# Fitting a helical minibinder to TsaB

A protein surface rich in alanine and glycine offers a binder little to grip. The site considered here, on the tRNA threonylcarbamoyltransferase dimerization subunit TsaB, mixes these small residues with larger hydrophobic ones along its helices, while arginines line the nearby loops. The chemical problem was to cover the nonpolar surface while accommodating the charges around it.

Target sequence: MIILGIDTSQSASVALVDTDTGSVIAAEQADDQRRHVEFIGPALADVLAAEAQPELVVVGIGPGPFTGLRVGIAAGIAVGQARGIPVKGLLSQTAIAEEFVRSSAGGPPGPGSESASAAGSTGPSPVLIASDARRKEVYFSVYDSADASLRAGPFVAKPPEVASVLAANGCRFDPFGTEQAGNEAASVESATAATALIGEKLGRGFLLYPDTLGATTTESITDPRAEYLAFAAARELAAGRELSEPIPEYLREPDAKATPVRESSLR

Starting minibinder, 75 residues: DLAEIFEEILKKIDEGDFDEAYKLIDEFFDTFLDLVSKVKDLETVAKLVSEYAKMKDIIDKRLNEVEEKREKEEQ

A model of the two together, with the target as the first chain:
């Protein structure tokens, strides 16, 4: 299946992929940490100039900062309407999880790429993904490292609150590993309570707040990339799961309706 | 007309009528999609997306400026 991916939740990215061959036909990614409003139109034109025609459009639905998210969604719907093809949504952090899964699985084996994949436990180690939510907050979610499936989230919180939010949702996050070193007996009891222990840390949120969240597992995986959004969509469909509608993800449940003029720009 | 909705959005933001501004922002998005639905040429679609992105960025920047001023005044 030929899929057009679009994500503007953190950076701007457009890609056309062939999910049958696992190849990227064309991809464009903005070069800097800031969204460029002039990027998305030219990037779409370049990617869609390829001879392969998309059969599905997948847009990142966030979570993401207000200034860019709807641009990618609008672009995806516009292409879908113009070509008469379906448009679906996927949580944007799923692209980061997919990039990690594909890099860890070692597609074509890269010489010397013996990274965290060899350290994988019997069960997949959960991946914590954090991205910029502005106002000194992060969007964060937990994914399975074997298949990029969502395990918990998405959430929004200030960096010091992330561990407690995750604990309330069945995930243990020890950003500096201090509990293993200093309280081995007590930490062992917590781990054996069937809590999912976070094994990997990915995304721009760890670059922004390393003093609170700890260091990222790798700085080479930061913002959602549209090619991995499209591959993640194919993985979801292959698993028999449905993709979302191309509608922004609300993050302030249960608070979304109690904050009168502090509107999220997810729409 | 997109241009008319765009100017009304900025006016409502400047007046502090955010309920109406967000309603018009939704109408702006819907009007854009209606316009692009009549276009089959992907090069033209890409140009329209660029124009939408530019206007949306101006709207979002104006919203942020006004919200930041109100938050500072409420402290």

All structures were computed, and every verdict on binding came from a prediction rather than a measurement. Each trial made substitutions in the best design so far and was compared with that design.

## Trial 1: D57S

With D57S, in the binder's third helix, the modelled interface improved. The aspartate had rested against target V37, whereas the serine touched target E38 and formed a hydrogen bond with it. Exchanging a carboxylate for a hydroxyl probably helped by turning a like-charged neighbour of that glutamate into a partner. Elsewhere, binder D60 gained a hydrogen bond to target T67, and binder A53 lost contact with target V71. D57S was carried forward.

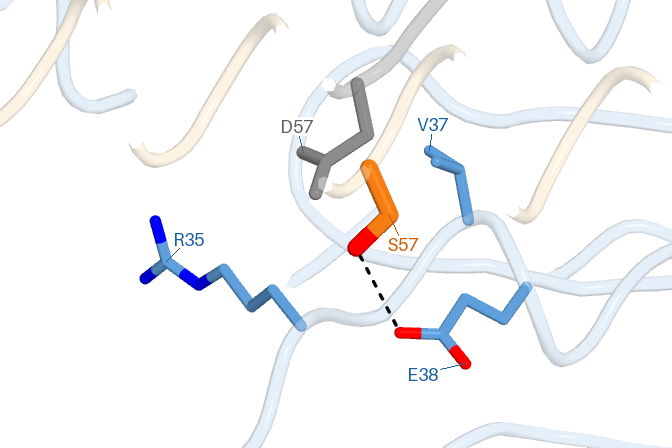
D57S beside target R35, V37 and E38, with the old side chain in gray, the new one in orange and the target's residues in blue. Here and below, any dashes link polar atoms that lie close in one sampled model; some don't hold up in repeat predictions, and the text doesn't count them.

## Trial 2: L33W

The second helix received L33W, and the modelled interface deteriorated severely. The leucine had lain against target A74 and I77. With tryptophan, the binder could not be placed reliably, so there were no new contacts to interpret. A plausible inference is that the rigid indole was too bulky for a spot so close to the target helix. Leucine stayed.

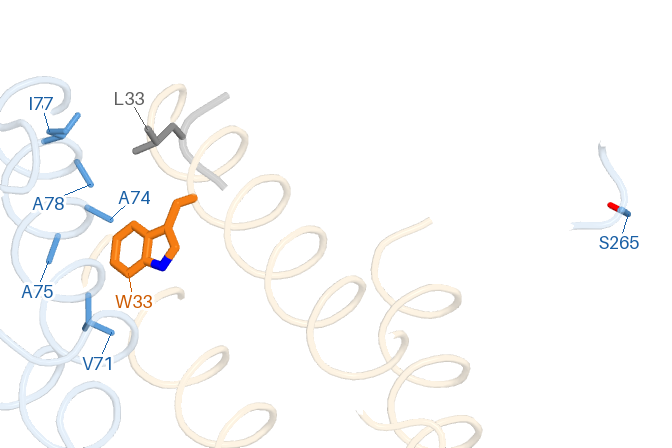
L33W with target V71, A74, A75, I77, A78 and S265.

## Trial 3: D19G/D30E

The pair D19G/D30E, also in the second helix, left the modelled interface essentially unchanged. Neither position made a persistent target contact before or after, which may explain why removing one acidic side chain and lengthening another mattered little. A backbone hydrogen bond appeared between binder S37 and target Q81, while the bond from binder D60 to target T67 disappeared. Neither substitution was kept.

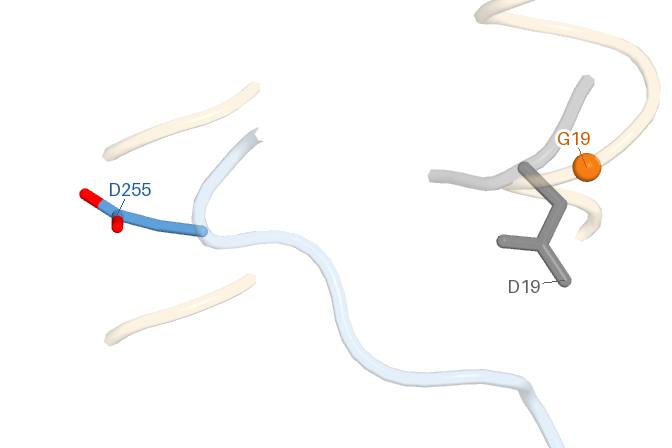
D19G shown with target D255.

## Trial 4: A46I/K61E

The modelled interface improved when A46I/K61E was made in the third helix. Binder A46 had touched only target A45, but isoleucine also reached G41 and L44. Because glycine has no side chain, it leaves room on a helix face that a larger hydrophobic partner can fill.

At binder position 61, a lysine with no lasting contact became a glutamate that formed salt bridges with target R34 and R35. Both changes made chemical sense, and this trial could not apportion the credit. Both were carried forward.

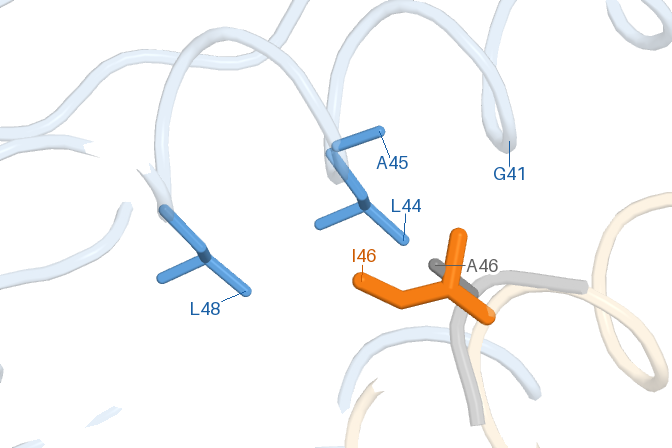
A46I with target G41, L44, A45 and L48.

## Trial 5: K23T/E61Q

After K23T/E61Q, the modelled interface held level. Binder position 23, in the second helix, did not engage the target with either side chain. Neutral Q61 gave up the salt bridges to target R34 and R35 and merely grazed R35. Binder Y22 also picked up target K257, and binder N64 lost a hydrogen bond to target R134.

The salt bridges therefore looked dispensable. This hinted that A46I had mattered more in the preceding trial, although it was not tested alone. The best design so far retained K23 and E61.

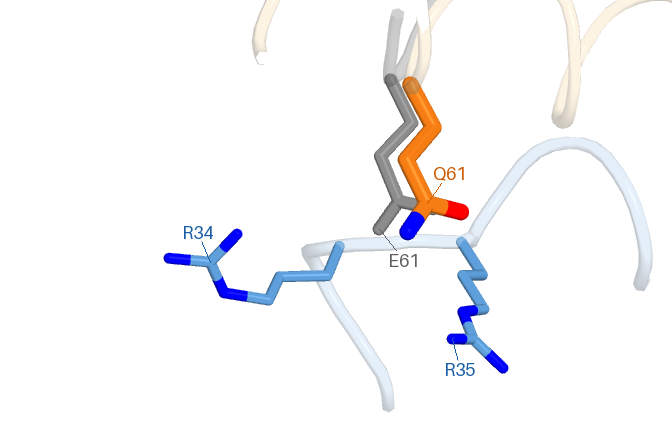
E61Q with target R34 and R35.

## Trial 6: I46F/N64S

Under I46F/N64S, both in the third helix, the modelled interface deteriorated. Phenylalanine still met target L44 and A45, but traded G41 for L48. Meanwhile, binder L42 left target L48 and V79 for A82, as though the ring had displaced it.

Binder S64 lacked the asparagine's hydrogen bond to target R134. That bond had vanished without evident cost in trial 5, so crowding by the ring was the likelier, though unproven, explanation. The pair was discarded.

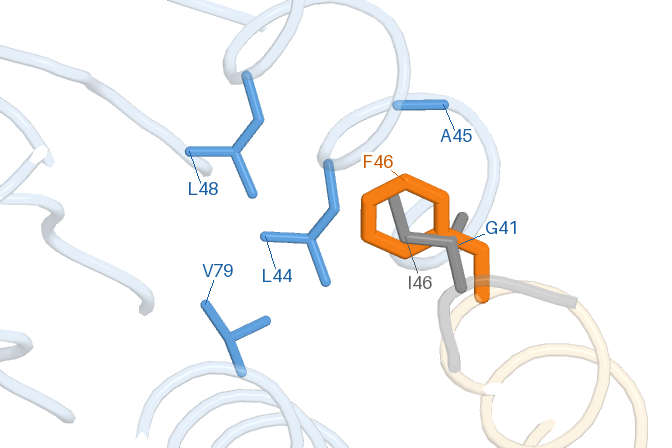
I46F among target G41, L44, A45, L48 and V79.

## Trial 7: L42I

L42I, near the start of the third helix, made no appreciable difference to the modelled interface. Isoleucine preserved the leucine's contacts with target L48 and V79 and added R83. As in trial 5, binder Y22 met target K257 and binder N64 lost its bond to target R134. This end of the hydrophobic patch seemed to accept either isomer, and leucine remained.

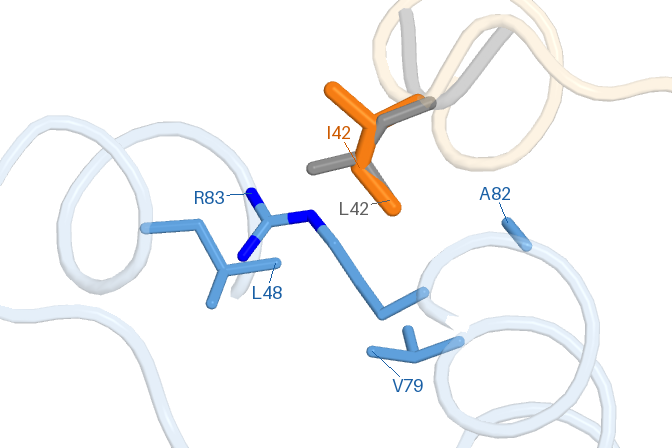
L42I with target L48, V79, A82 and R83.

## Trial 8: V49I

The modelled interface was much the same with V49I. This third-helix valine had contacted target A75, and the extra carbon extended its reach to L44 and A78. However, binder L42 lost touch with target V79. Added contact in one place may have been offset in another, a reminder that touching more residues need not mean a better fit. The substitution was not adopted.

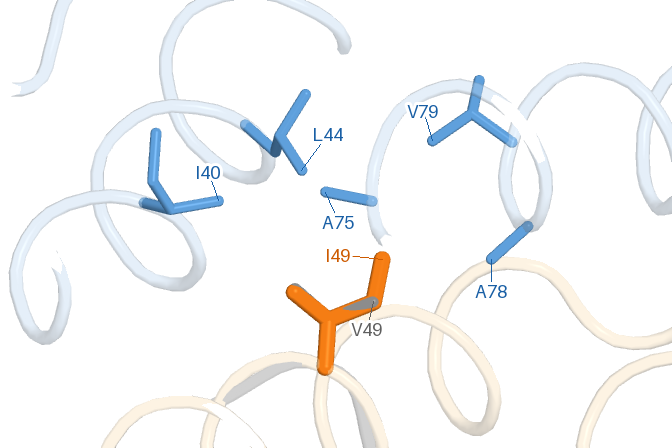
V49I with target I40, L44, A75, A78 and V79.

## Trial 9: D19Y/V49L

Combining D19Y/V49L made the modelled interface deteriorate sharply. In the second helix, binder D19 had only brushed target K257 and A258, while tyrosine settled against T259. In the third, binder L49 kept target A75 and reached I40. Binder Y52 then lost target A74, binder E61 its salt bridge to target R34, and binder N64 its bond to target R134.

Since isoleucine had been tolerated at position 49, size alone was a poor explanation. Leucine branches farther from the backbone and may have disturbed the helix's seating, but the new tyrosine could also have been responsible. Both were dropped.

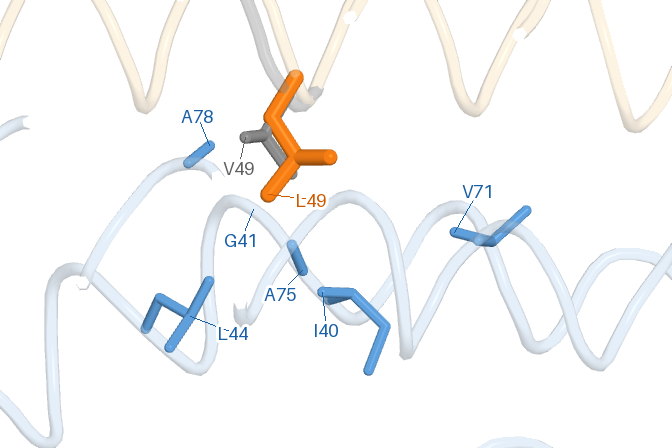
V49L with target I40, G41, L44, V71, A75 and A78.

## Trial 10: F32R

F32R changed the second helix, and the modelled interface deteriorated greatly. The phenylalanine had covered target A74 and A78, whereas arginine found no stable partner. Alanine methyl groups cannot compensate a charge for the water it sheds on burial, which probably made arginine a poor match.

The binder moved, bringing its D26 against target F66 and its D30 into a salt bridge with target R70. Those gains came with the separation of binder L42, Y52 and E61 from target V79, A74 and R34, respectively. Phenylalanine was retained.

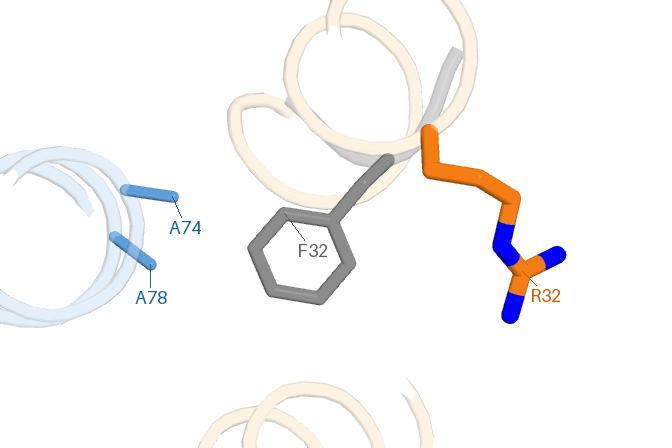
F32R with target A74 and A78.

## Trial 11: Y22E/K56M

With Y22E/K56M, the modelled interface improved. Binder Y22, in the second helix, had touched target F66, P254 and A256 and hydrogen-bonded to the A256 backbone. Glutamate kept target F66, met L266 and formed a hydrogen bond with S265.

Binder K56, in the third helix, had bonded to the backbone of target T67 and leaned on V71. Methionine lay against both, offering a flexible, uncharged chain suited to their methyl groups. The binder also shifted, its D60 gaining a salt bridge to target R134 as its N64 lost the hydrogen bond there. Either substitution, or the repositioning they brought, could have supplied the benefit. Both were carried forward.

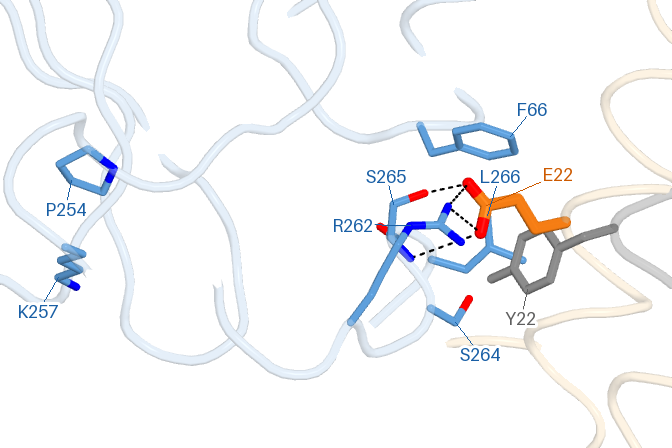
Y22E with target residues including F66, P254, S265 and L266.

## Trial 12: E27L

E27L neither improved nor worsened the modelled interface noticeably. This second-helix position had no sustained target contact as glutamate or leucine, so the added hydrophobic surface apparently had nothing to cover. Glutamate stayed.

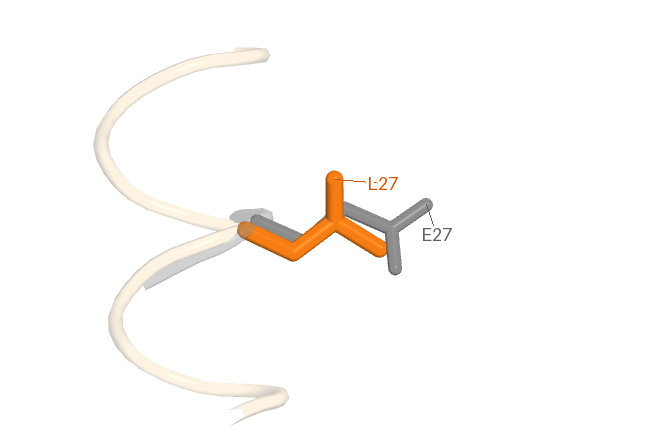
E27L, with no target residue close enough to be drawn.

## Trial 13: L42I/E74N

The modelled interface stayed about level with L42I/E74N, at opposite ends of the third helix. Isoleucine met target L48 and V79 just as leucine had, in keeping with trial 7. Binder E74 had lacked a regular partner, and asparagine only skimmed target A258 and T259. Neither substitution was retained.

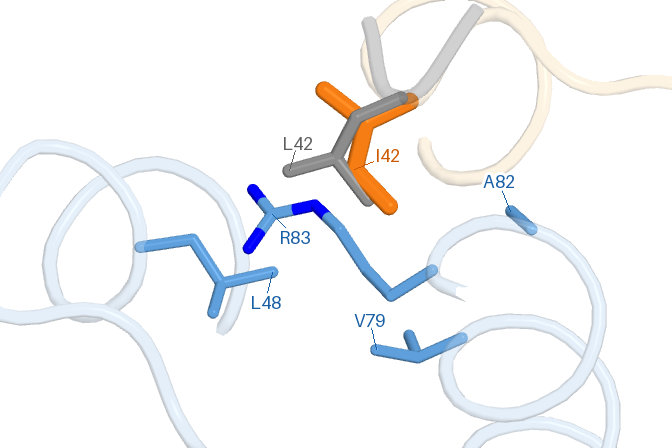
L42I alongside target L48, V79, A82 and R83.

## Trial 14: E67R

The charge reversal E67R, late in the third helix, left the modelled interface about where it had been. Glutamate had formed a salt bridge with target R267. Arginine instead lay against target R135 and R267 and hydrogen-bonded to the L266 backbone, bringing its positive charge close to that of R135. Binder N64 regained its bond to target R134, and binder E71 formed a salt bridge with target R135. The gains and penalties may have cancelled, and glutamate was kept.

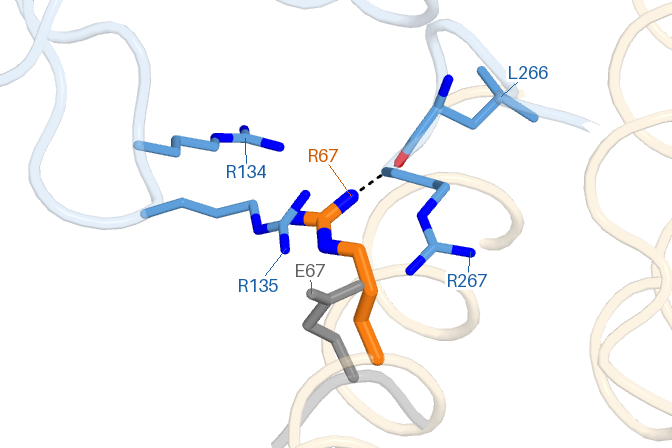
E67R with target R134, R135, L266 and R267.

## The design carrying Y22E/A46I/K56M/D57S/K61E

The best design overall emerged from trial 11, and its modelled interface was greatly improved over that of the starting design. The complex was predicted with confidence, although real binding remained untested.

Final sequence: DLAEIFEEILKKIDEGDFDEAEKLIDEFFDTFLDLVSKVKDLETVIKLVSEYAKMMSIIDERLNEVEEKREKEEQ

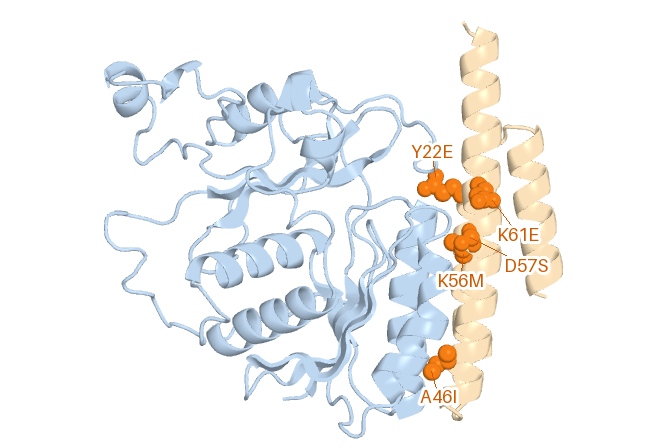
The whole final complex, with the target in pale blue, the binder in pale orange and side chains that differ from the start as orange spheres.

## What this target wants from a binder

The predictions favored a hydrophobic face of carefully limited bulk. Binder F29, F32, L33, V36, V45, V49 and Y52 covered the target helix bearing A74, A75 and A78. Binder L42 and I46 extended that face toward target G41, L44, A45 and L48. Medium aliphatic side chains suited this region: leucine or isoleucine at binder position 42, isoleucine at 46, and valine or isoleucine at 49.

Around that core, the predictions favored a small hydrogen-bond donor at binder position 57, facing target E38. Binder M56, against target T67 and V71, and binder E22, near target S265, were favored as a pair. Acidic binder residues D26, D60, E61 and E67 met the surrounding arginines, although the charges at 61 and 67 appeared replaceable.

The clearest things to avoid were arginine at binder position 32 and tryptophan at 33. Phenylalanine at 46 and leucine at 49 were also suspect, though each was tried only with another substitution. Changes confined to positions without target contacts brought no predicted benefit.